The target, from the Klebsiella pneumoniae arabinose operon regulatory protein: MPTTHGLTPSATILTPHIAQEVKIETLAAMVFISPSRLAHLFKNELGQTVYAWRETQRINRARWLIQSTSLPLNKIALSVGYSDPVYFTRLFRKHNGIPPGEYRKRYAEMKG

The starting binder, a nanobody: QVQLVETGGGLVQAGGSLRLSCATSGFTFSNSFMGWYRQAPGKERELVASIIAGRIKIYADSVKGRFTISRDNAKNTISLEMNSLKPDDTAVYYCNILRLGGGIYQNWGQGTQVTVSS

Here is the predicted structure of the unmutated complex.
């Protein structure tokens, strides 16, 4: 039997301004720990900074959008926080081994 | 669209155990912050346990050694095993997921009541 759900799924967006960088202090507050504790956990347990983790999250979201939508790649880049599509392309290639356009083409061919 | 559904709350005697579960849909866990928070009447919401960046487990001091957070990536669930429950653990327990895209996105479940009687 499908479950009923609460009608108000919400994403809390920290700020209304689109260009503001997500800061470690804000992220730490949202998970109820100190910024220094969060930084310590990332350094010692993950071997990466919070900012490197943020980059990975943004690129993972971009990959999902490429797989799930037909949005233009420059709109995908902007939606995950990158205003420079050339920079986005370099980062995407760094994380995925190929550019986002090639990724979209290969994914479409694999599905079908 | 992310949906969070908590289950497993209820009434239990002091010293007893409960297992809370939170089912999620619409994304993978692997680099998100996922956790359990609680709020007792008249008090502010507080951290109980969290999996930071998909890997690092942290706990409030008041529950260390008694509660265990875990995840199942194949089922997209996170769980909180609560042992040696005390009346002070009585609260509404909320599942929370925090993820990044172009900003920070946070989703809360509706909550499940846990009541520990003496």
């Amino acid at each position: 039997m499908p479950t009923t759900h609460g009608l108000t799924p919400s994403a809390t967006i920290l700020t209304p301004h689109i260009a503001q960088e997500v800061k470690i202090e804000t992220l730490a507050a949202m998970v109820f720990i100190s910024p220094s504790r969060l930084a310590h956990l990332f350094k010692n347990e993950l071997g990466q900074t919070v900012y490197a983790w943020r980059e990975t999250q943004r690129i993972n979201r971009a990959r999902w959008l490429i797989q799930s939508t037909s949005l233009p790649l420059n709109k995908i880049a902007l939606s995950v926080g990158y205003s420079d599509p050339v920079y986005f392309t370099r980062l995407f290639r760094k994380h995925n081994g190929i550019p986002p356009g090639e990724y979209r083409k290969r994914y479409a061919e694999m599905k079908g | 669209q992310v949906q969070l559904v908590e289950t497993g709350g209820g009434l239990v005697q002091a010293g007893g155990s409960l297992r809370l579960s939170c089912a999620t849909s619409g994304f993978t866990f692997s680099n998100s912050f996922m956790g359990w928070y609680r709020q007792a009447p008249g008090k502010e919401r507080e951290l109980v346990a969290s999996i930071i960046a998909g890997r690092i487990k942290i706990y409030a001091d008041s529950v260390k050694g008694r509660f265990t957070i875990s995840r199942d990536n194949a089922k997209n669930t996170i769980s909180l095993e609560m042992n040696s429950l005390k009346p002070d653990d009585t609260a509404v327990y909320y599942c929370n997921i925090l993820r990044l895209g172009g900003g920070i996105y946070q989703n809360w479940g509706q909550g499940t009541q846990v009541t520990v009687s003496s």

The site is largely helical. Target Leu27, Met30, Val31, Phe32, Ile33, Leu38, Leu41, Phe42, Leu46 and Trp53 form a hydrophobic surface, accompanied by polar Glu45, Arg54, Gln57, Arg58 and Arg61. The nanobody meets it with all three CDR loops and part of its framework. Numbering is sequential along each chain, not by an antibody scheme. All structures and outcomes here are computed, not measured.

## Variant 1: I56L

Q: Binder Ile56, in CDR2, rests against target Leu41, Glu45 and Leu46. Does I56L help or hurt predicted binding?

A: Neither. Leucine touches the same three residues, which suggests that branching matters little here. The starting sequence remains the working design, against which each variant is compared.

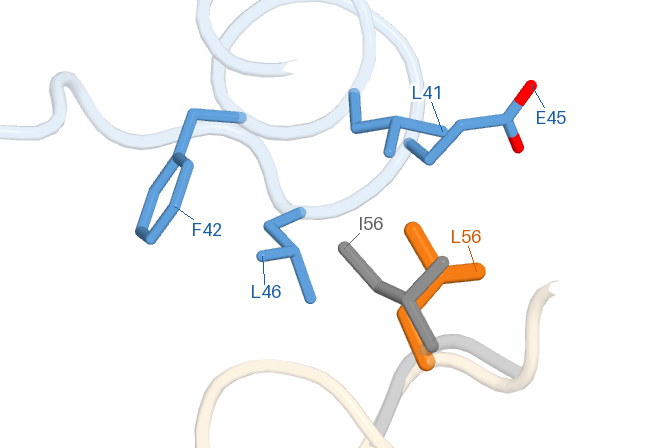
I56L beside target Leu41, Glu45 and Leu46, with the old side chain gray, the new one orange and target residues blue. The close-ups each come from a single predicted structure, whose polar contacts are dashed; a bond that most other predictions lack is treated as absent in the text.

## Variant 2: N31Y/A53L/I58W

Q: Binder Asn31 in CDR1 touches target Trp53 and Gln57. In CDR2, Ala53 meets target Phe42 and Trp53, and Ile58 meets target Ile33 and Leu41. Would N31Y/A53L/I58W be expected to mature affinity?

A: No, predicted affinity erodes sharply, and the edits are dropped. No reliable binding arrangement emerges. Three larger side chains may overcrowd the interface, but none can be blamed individually.

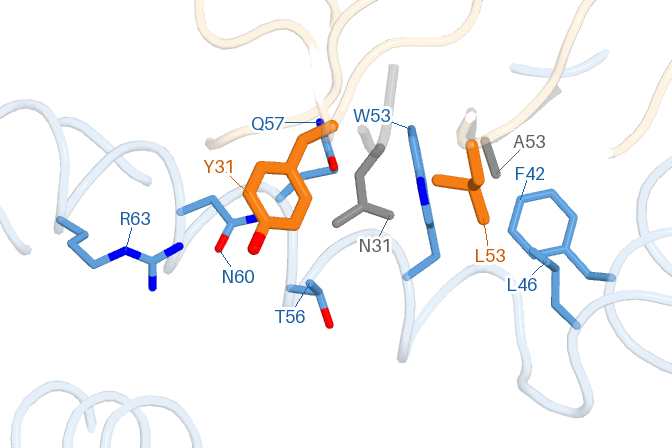
A53L and N31Y laid onto the earlier pose, near target Phe42, Trp53 and Gln57.

## Variant 3: L100F

Q: Binder Leu100, in CDR3, contacts target Trp53 and Gln57. True or false: L100F weakens predicted binding.

A: False, it is modelled as stronger, and L100F enters the working design. Phenylalanine keeps target Trp53 and trades Gln57 for Leu27 and Arg54, probably because a flat ring spans this patch better. Binder Arg55 also gains a hydrogen bond to the backbone of target Glu45.

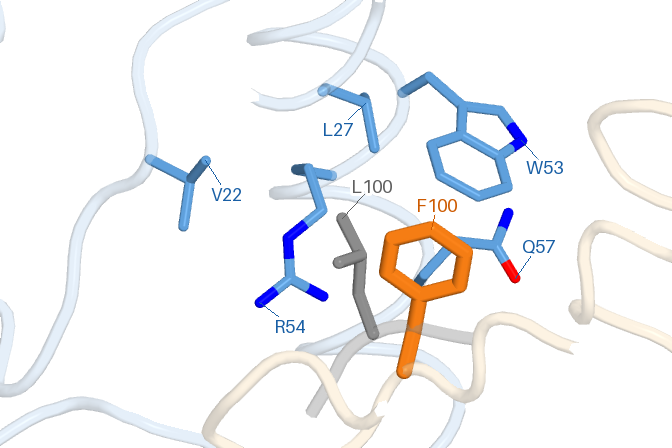
L100F among target Leu27, Trp53, Arg54 and Gln57.

## Variant 4: I58L

Q: Binder Ile58 lies against target Ile33 and Leu41. Assume I58L is introduced. Is binding predicted to drop?

A: Yes, it is predicted to drop, so isoleucine stays. Leucine has the same partners, but hydrogen bonds disappear from binder Arg55 to target Glu45 and from binder Gly102 to target Ser79. The altered branching may disturb how the loops settle.

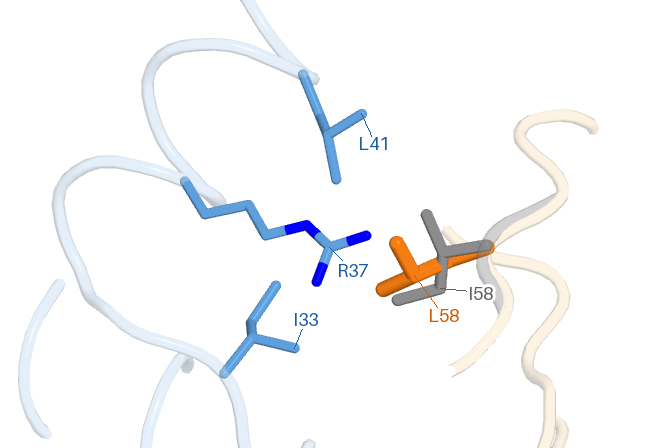
I58L near target Ile33, Arg37 and Leu41, with the old binder laid onto the new pose.

## Variant 5: I56K

Q: Does I56K, which puts a positive charge where binder Ile56 meets target Leu41, Glu45 and Leu46, help or hurt modelled binding?

A: Neither, and it is not kept. Lysine touches only target Glu45, with no salt bridge evident. The binder shifts, bringing its Phe33 and Ile52 against target Leu41, which may offset the lost contacts.

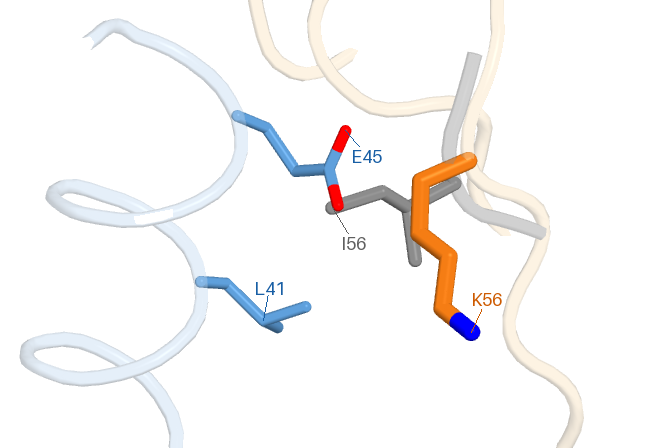
I56K beside target Leu41 and Glu45, with the old binder laid onto the new pose.

## Variant 6: F33M

Q: Binder Phe33, in CDR1, sits among target Leu27, Val31, Phe42 and Trp53. Would F33M be predicted to mature affinity?

A: No, computed affinity falls steeply, so phenylalanine stays. Methionine retains only target Val31, and the binder repositions. A flexible chain seems unable to bridge these hydrophobic residues as a broad, rigid ring does.

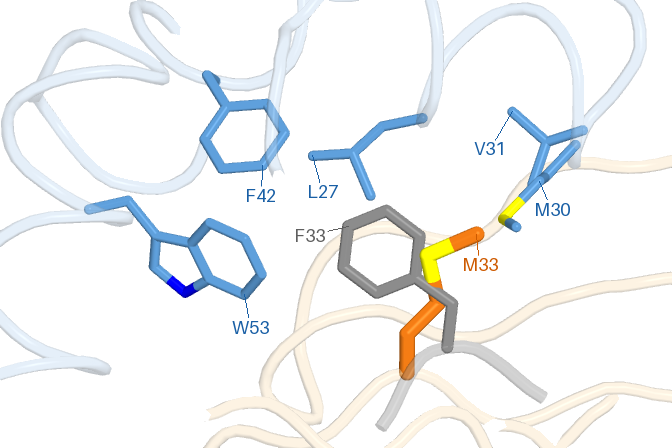
F33M among target Leu27, Val31, Phe42 and Trp53.

## Variant 7: A53G

Q: The methyl group of binder Ala53 touches target Phe42 and Trp53. True or false: A53G makes a weaker binder in the prediction.

A: True, it is predicted to be much weaker, and alanine is retained. Glycine makes no lasting target contact. Removing the methyl probably leaves a gap beside two aromatic rings and loosens CDR2.

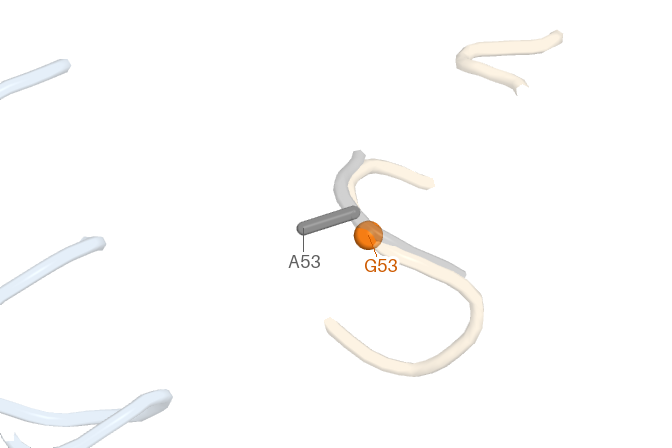
A53G with the old binder laid onto the new pose and no target residue close enough to draw.

## Variant 8: F100W

Q: Binder Phe100 contacts target Leu27, Trp53 and Arg54. Suppose F100W is introduced. Is binding expected to drop?

A: Yes, the expected binding drops, and the edit is set aside. Tryptophan keeps target Leu27 and Trp53 but exchanges Arg54 for Gln57, while binder Tyr37 loses its packing against target Val31. The larger ring may fit this space less neatly.

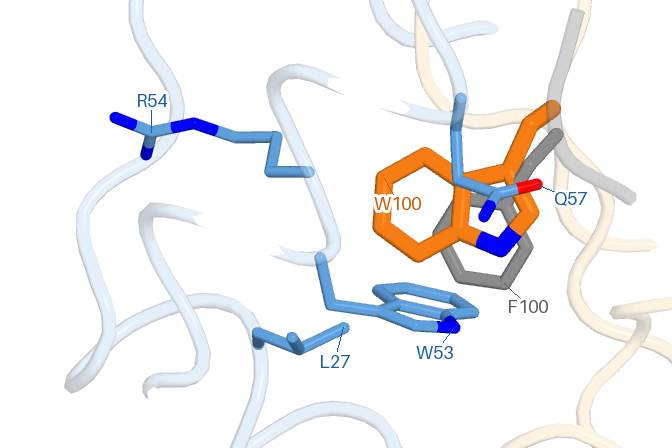
F100W near target Leu27, Trp53, Arg54 and Gln57, with the old binder laid onto the new pose.

## Variant 9: N31P

Q: Binder Asn31 now touches and hydrogen-bonds to target Gln57. Does N31P help or hurt predicted binding?

A: It helps, and joins L100F in the working design. Proline has no persistent target contact, but binder Phe29 now reaches target Arg61, and binder Ser32 meets target Trp53. Proline restricts the backbone, so it may hold CDR1 in a shape that presents its neighbours better.

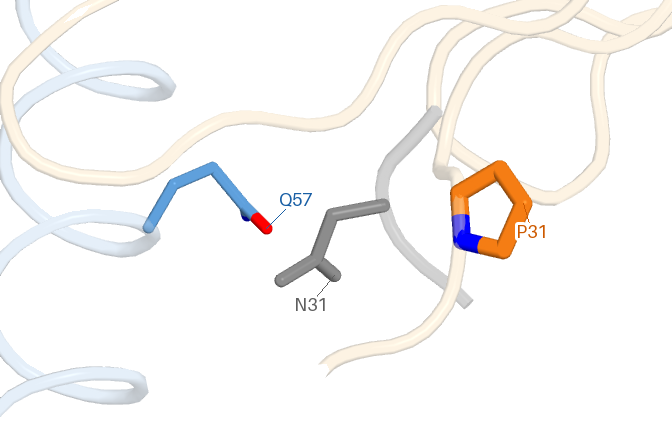
N31P beside target Gln57.

## Variant 10: T28S

Q: Binder Thr28, in CDR1, only grazes target Arg61 and Trp64. Would T28S count as affinity-maturing in the model?

A: No, predicted affinity stays flat, and threonine remains. Serine just brushes target Arg61, so the missing methyl probably contributes little at this edge.

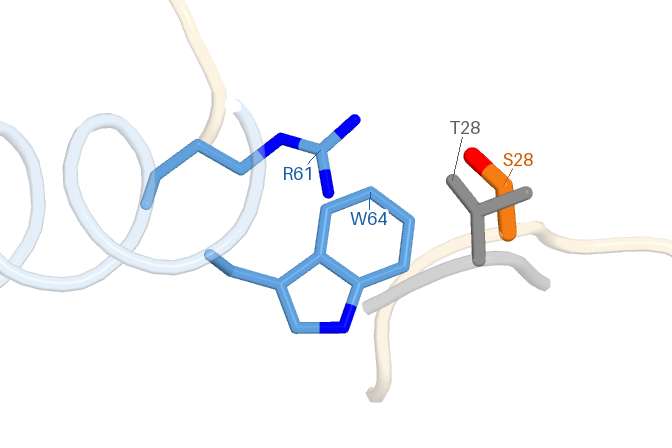
T28S near target Arg61 and Trp64.

## Variant 11: G102W

Q: The backbone of binder Gly102, in CDR3, hydrogen-bonds to target Arg54 and to the backbone of target Ser79. True or false: G102W weakens modelled binding.

A: True, by a wide margin, so glycine stays. Tryptophan loses both bonds and lies against target Ile18 instead. Glycine's small size and backbone freedom probably let the loop approach closely enough to form them.

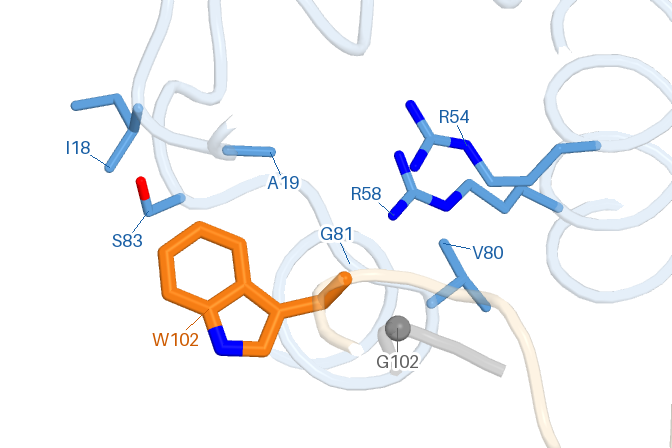
G102W with target Ile18, Arg54, Arg58 and Val80.

## Variant 12: R55V/F100I/G101I

Q: Binder Arg55, in CDR2, bonds to the backbone of target Glu45 and touches target Leu46. In CDR3, Phe100 meets target Leu27, Trp53 and Arg54, and the Gly101 backbone bonds to that arginine. Assume R55V/F100I/G101I is introduced. Is binding predicted to drop?

A: No, it is predicted to stay level, and the working design is unchanged. In a shifted pose, binder Val55 and Ile101 only skim the target, and Ile100 keeps just target Trp53. New contacts from binder Thr28 and Phe29 to target Trp64 may compensate.

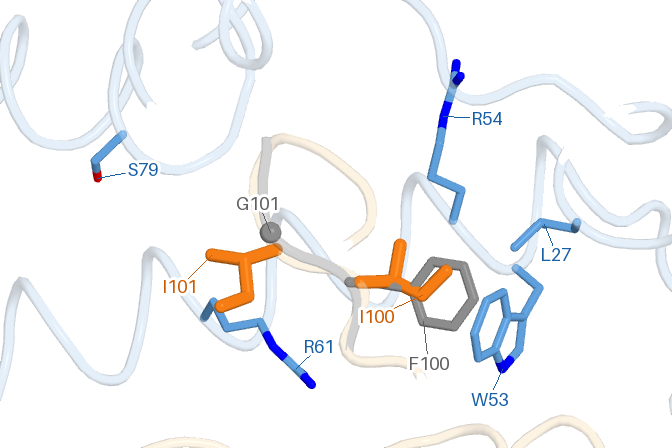
F100I and G101I near target Trp53, Arg54 and Arg61, with the old binder laid onto the new pose.

## Variant 13: F100I/G101I/Y105R

Q: Binder Phe100 still meets target Leu27, Trp53 and Arg54, and binder Gly101 bonds to that arginine. Tyr105, also in CDR3, has no stable target contact. Does F100I/G101I/Y105R help or hurt predicted binding?

A: It helps, and all three edits are carried forward. Binder Ile100 touches target Trp53, while binder Ile101 nestles among target Trp53, Arg54, Gln57, Arg58 and Arg61. Their backbones hydrogen-bond to target Arg54 and Arg58, respectively. Arginine's hydrocarbon stem offers a surface that plausibly suits isoleucine. Binder Phe29 also gains target Trp64 and Leu65.

Binder Arg105 makes no steady contact. The previous variant has the same isoleucines, so keeping Arg55, adding Arg105 or both may make the difference; no single edit is isolated.

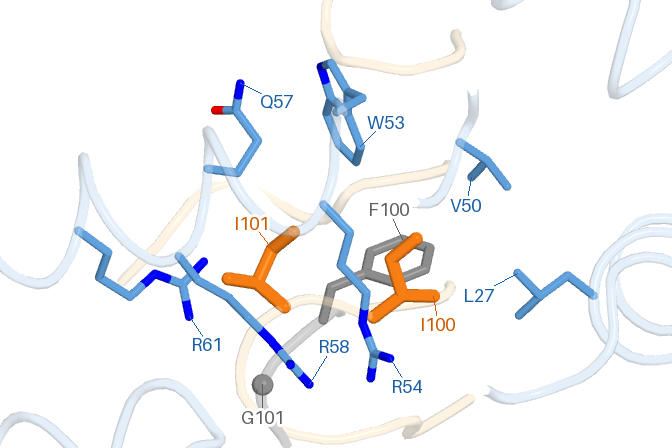
G101I and F100I near target Trp53, Arg54, Gln57, Arg58 and Arg61, with the old binder laid onto the new pose.

## Variant 14: I101Y

Q: Binder Ile101 contacts target Trp53, Arg54, Gln57, Arg58 and Arg61. Would I101Y be expected to mature affinity?

A: No, it erodes predicted affinity and is dropped. Tyrosine keeps only target Arg61, the hydrogen bond to target Arg58 goes, and the binder moves. The ring is probably too long for this niche.

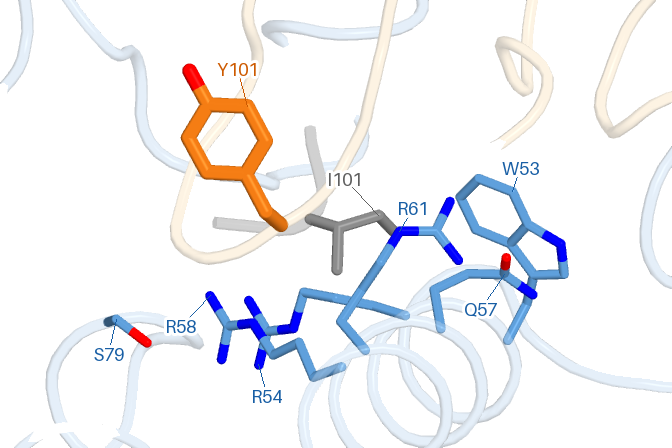
I101Y among target Trp53, Arg54, Gln57, Arg58 and Arg61.

## Variant 15: F33L

Q: Binder Phe33 now touches target Val31, Leu38 and Phe42. True or false: F33L weakens computed binding.

A: True, it is computed to be far weaker, and the ring stays. Leucine hardly reaches target Val31, and the pose changes, with binder Tyr37 losing its hold on that same valine. As with methionine, hydrophobicity without the ring's shape seems insufficient.

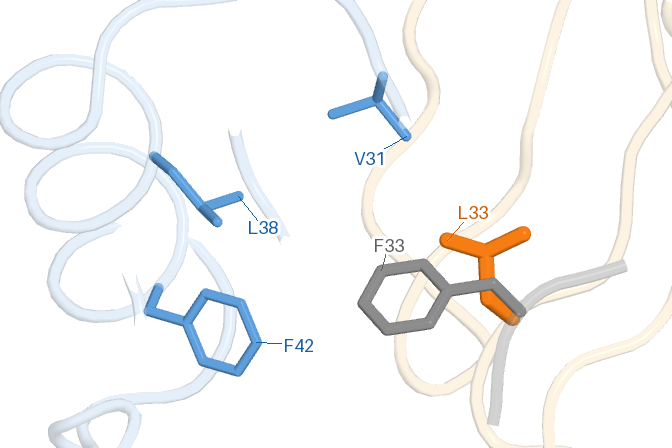
F33L beside target Val31, Leu38 and Phe42.

## Variant 16: F33I

Q: Assume F33I instead replaces the binder's ring beside target Val31, Leu38 and Phe42. Is binding predicted to drop?

A: Yes, a drop is predicted, so the edit is not kept. Isoleucine holds target Val31 but misses Leu38 and Phe42, probably for lack of reach. Added CDR2 contacts with target Leu41, Phe42 and Leu46 may soften the loss.

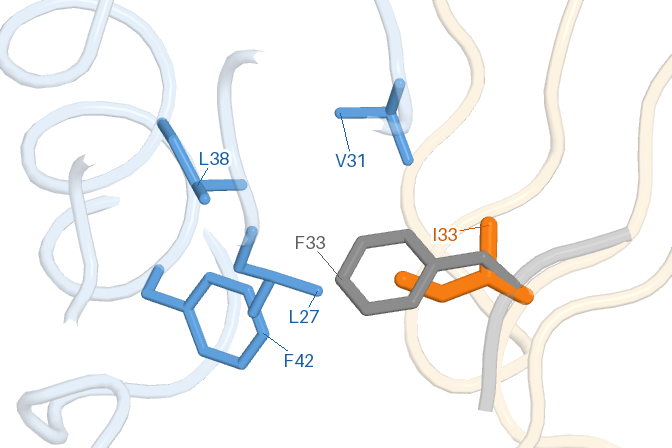
F33I among target Leu27, Val31, Leu38 and Phe42.

## Variant 17: L98D

Q: Binder Leu98, in CDR3, leans on target Met30 and Val31. Does L98D help or hurt modelled binding?

A: It hurts greatly, and leucine remains. The variant cannot be placed on the target with confidence. A likely cause is the cost of stripping water from a charged carboxylate to bury it against nonpolar side chains.

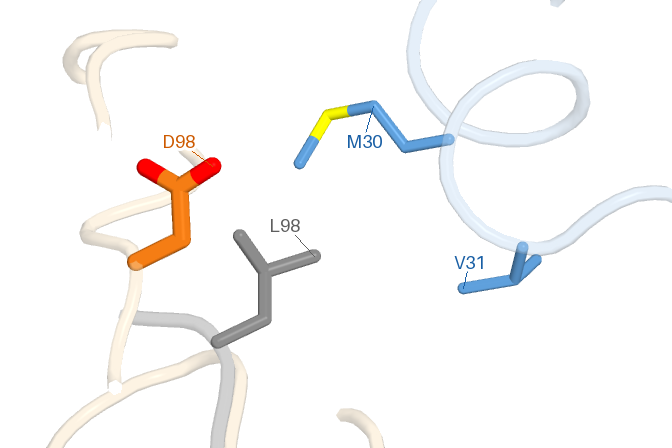
L98D beside target Met30 and Val31.

## Variant 18: I52K/I58P/I104L

Q: In the binder's CDR2, Ile52 touches target Phe42, and Ile58 touches target Ile33 and Leu41. Its CDR3 Ile104 meets target Val22 and Met30. Would I52K/I58P/I104L be predicted to mature affinity?

A: No, predicted affinity erodes severely, and the edits are discarded. There is no dependable pose to inspect. Lysine could bring charge to a hydrophobic patch and proline could distort the backbone, but this variant cannot separate the three effects.

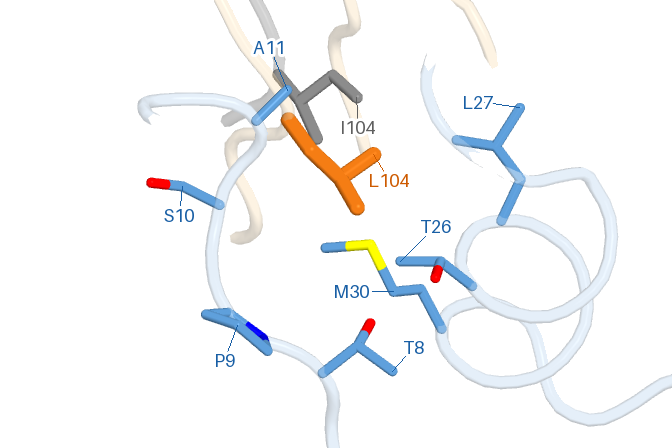
I104L laid onto the earlier pose, near target Thr26, Leu27 and Met30.

## Variant 19: I104L

Q: Binder Ile104 rests on target Val22 and Met30. True or false: I104L alone weakens predicted binding.

A: True, it is predicted to be much weaker, so isoleucine stays. Leucine keeps both partners and adds target Thr26, Leu27 and a backbone hydrogen bond with Gln20, so its own contacts do not explain the result. The cost may lie in the shifted pose, which separates binder Phe33, Arg45 and Leu98 from target Leu38, Phe32 and Val31, respectively.

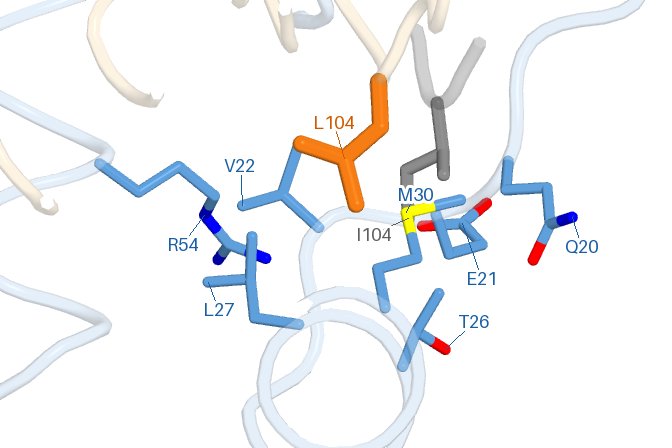
I104L among target Gln20, Val22, Thr26, Leu27 and Met30.

## What the predictions favor

The best design carries N31P/L100I/G101I/Y105R and is predicted to bind far better than the start, with a confidently modelled interface.

Its sequence: QVQLVETGGGLVQAGGSLRLSCATSGFTFSPSFMGWYRQAPGKERELVASIIAGRIKIYADSVKGRFTISRDNAKNTISLEMNSLKPDDTAVYYCNILRIIGGIRQNWGQGTQVTVSS

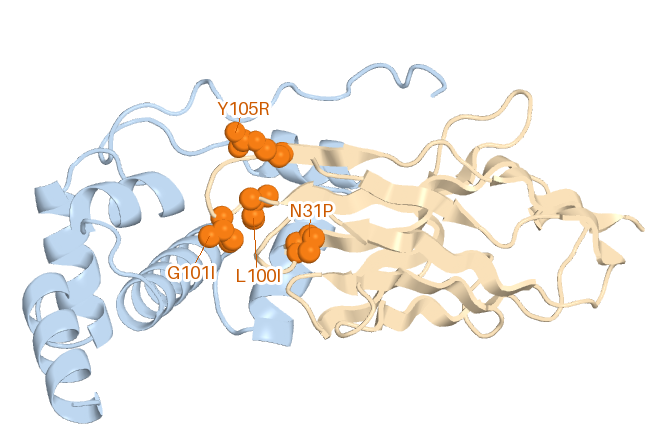
The final complex, with the target pale blue, the binder pale orange and side chains that differ from the start as orange spheres.

The predictions favor closely fitted nonpolar side chains over the target's hydrophobic surface. These are the binder's aromatic Phe33 against target Val31, Leu38 and Phe42, its small Ala53 against target Trp53, its Leu98 against target Met30 and Val31, and its isoleucines at 58 and 104. Framework Tyr37, Arg45 and Trp108 cover target Phe32, though they are untested.

Along the target's arginine-rich helix, the favored CDR3 combines Ile100 and Ile101, adopted together with Arg105, with backbone hydrogen bonds to target Arg54 and Arg58. Proline is favored at binder position 31, apparently for loop shape, while positions 28 and 56 tolerate the edits tried.

The changes to avoid in the binder are losing the ring at 33 or the methyl at 53, placing a negative charge at 98, and adding tryptophan at 100 or 102 or tyrosine at 101. Even leucine for isoleucine at 58 or 104 lowers predicted binding, although the local contacts survive.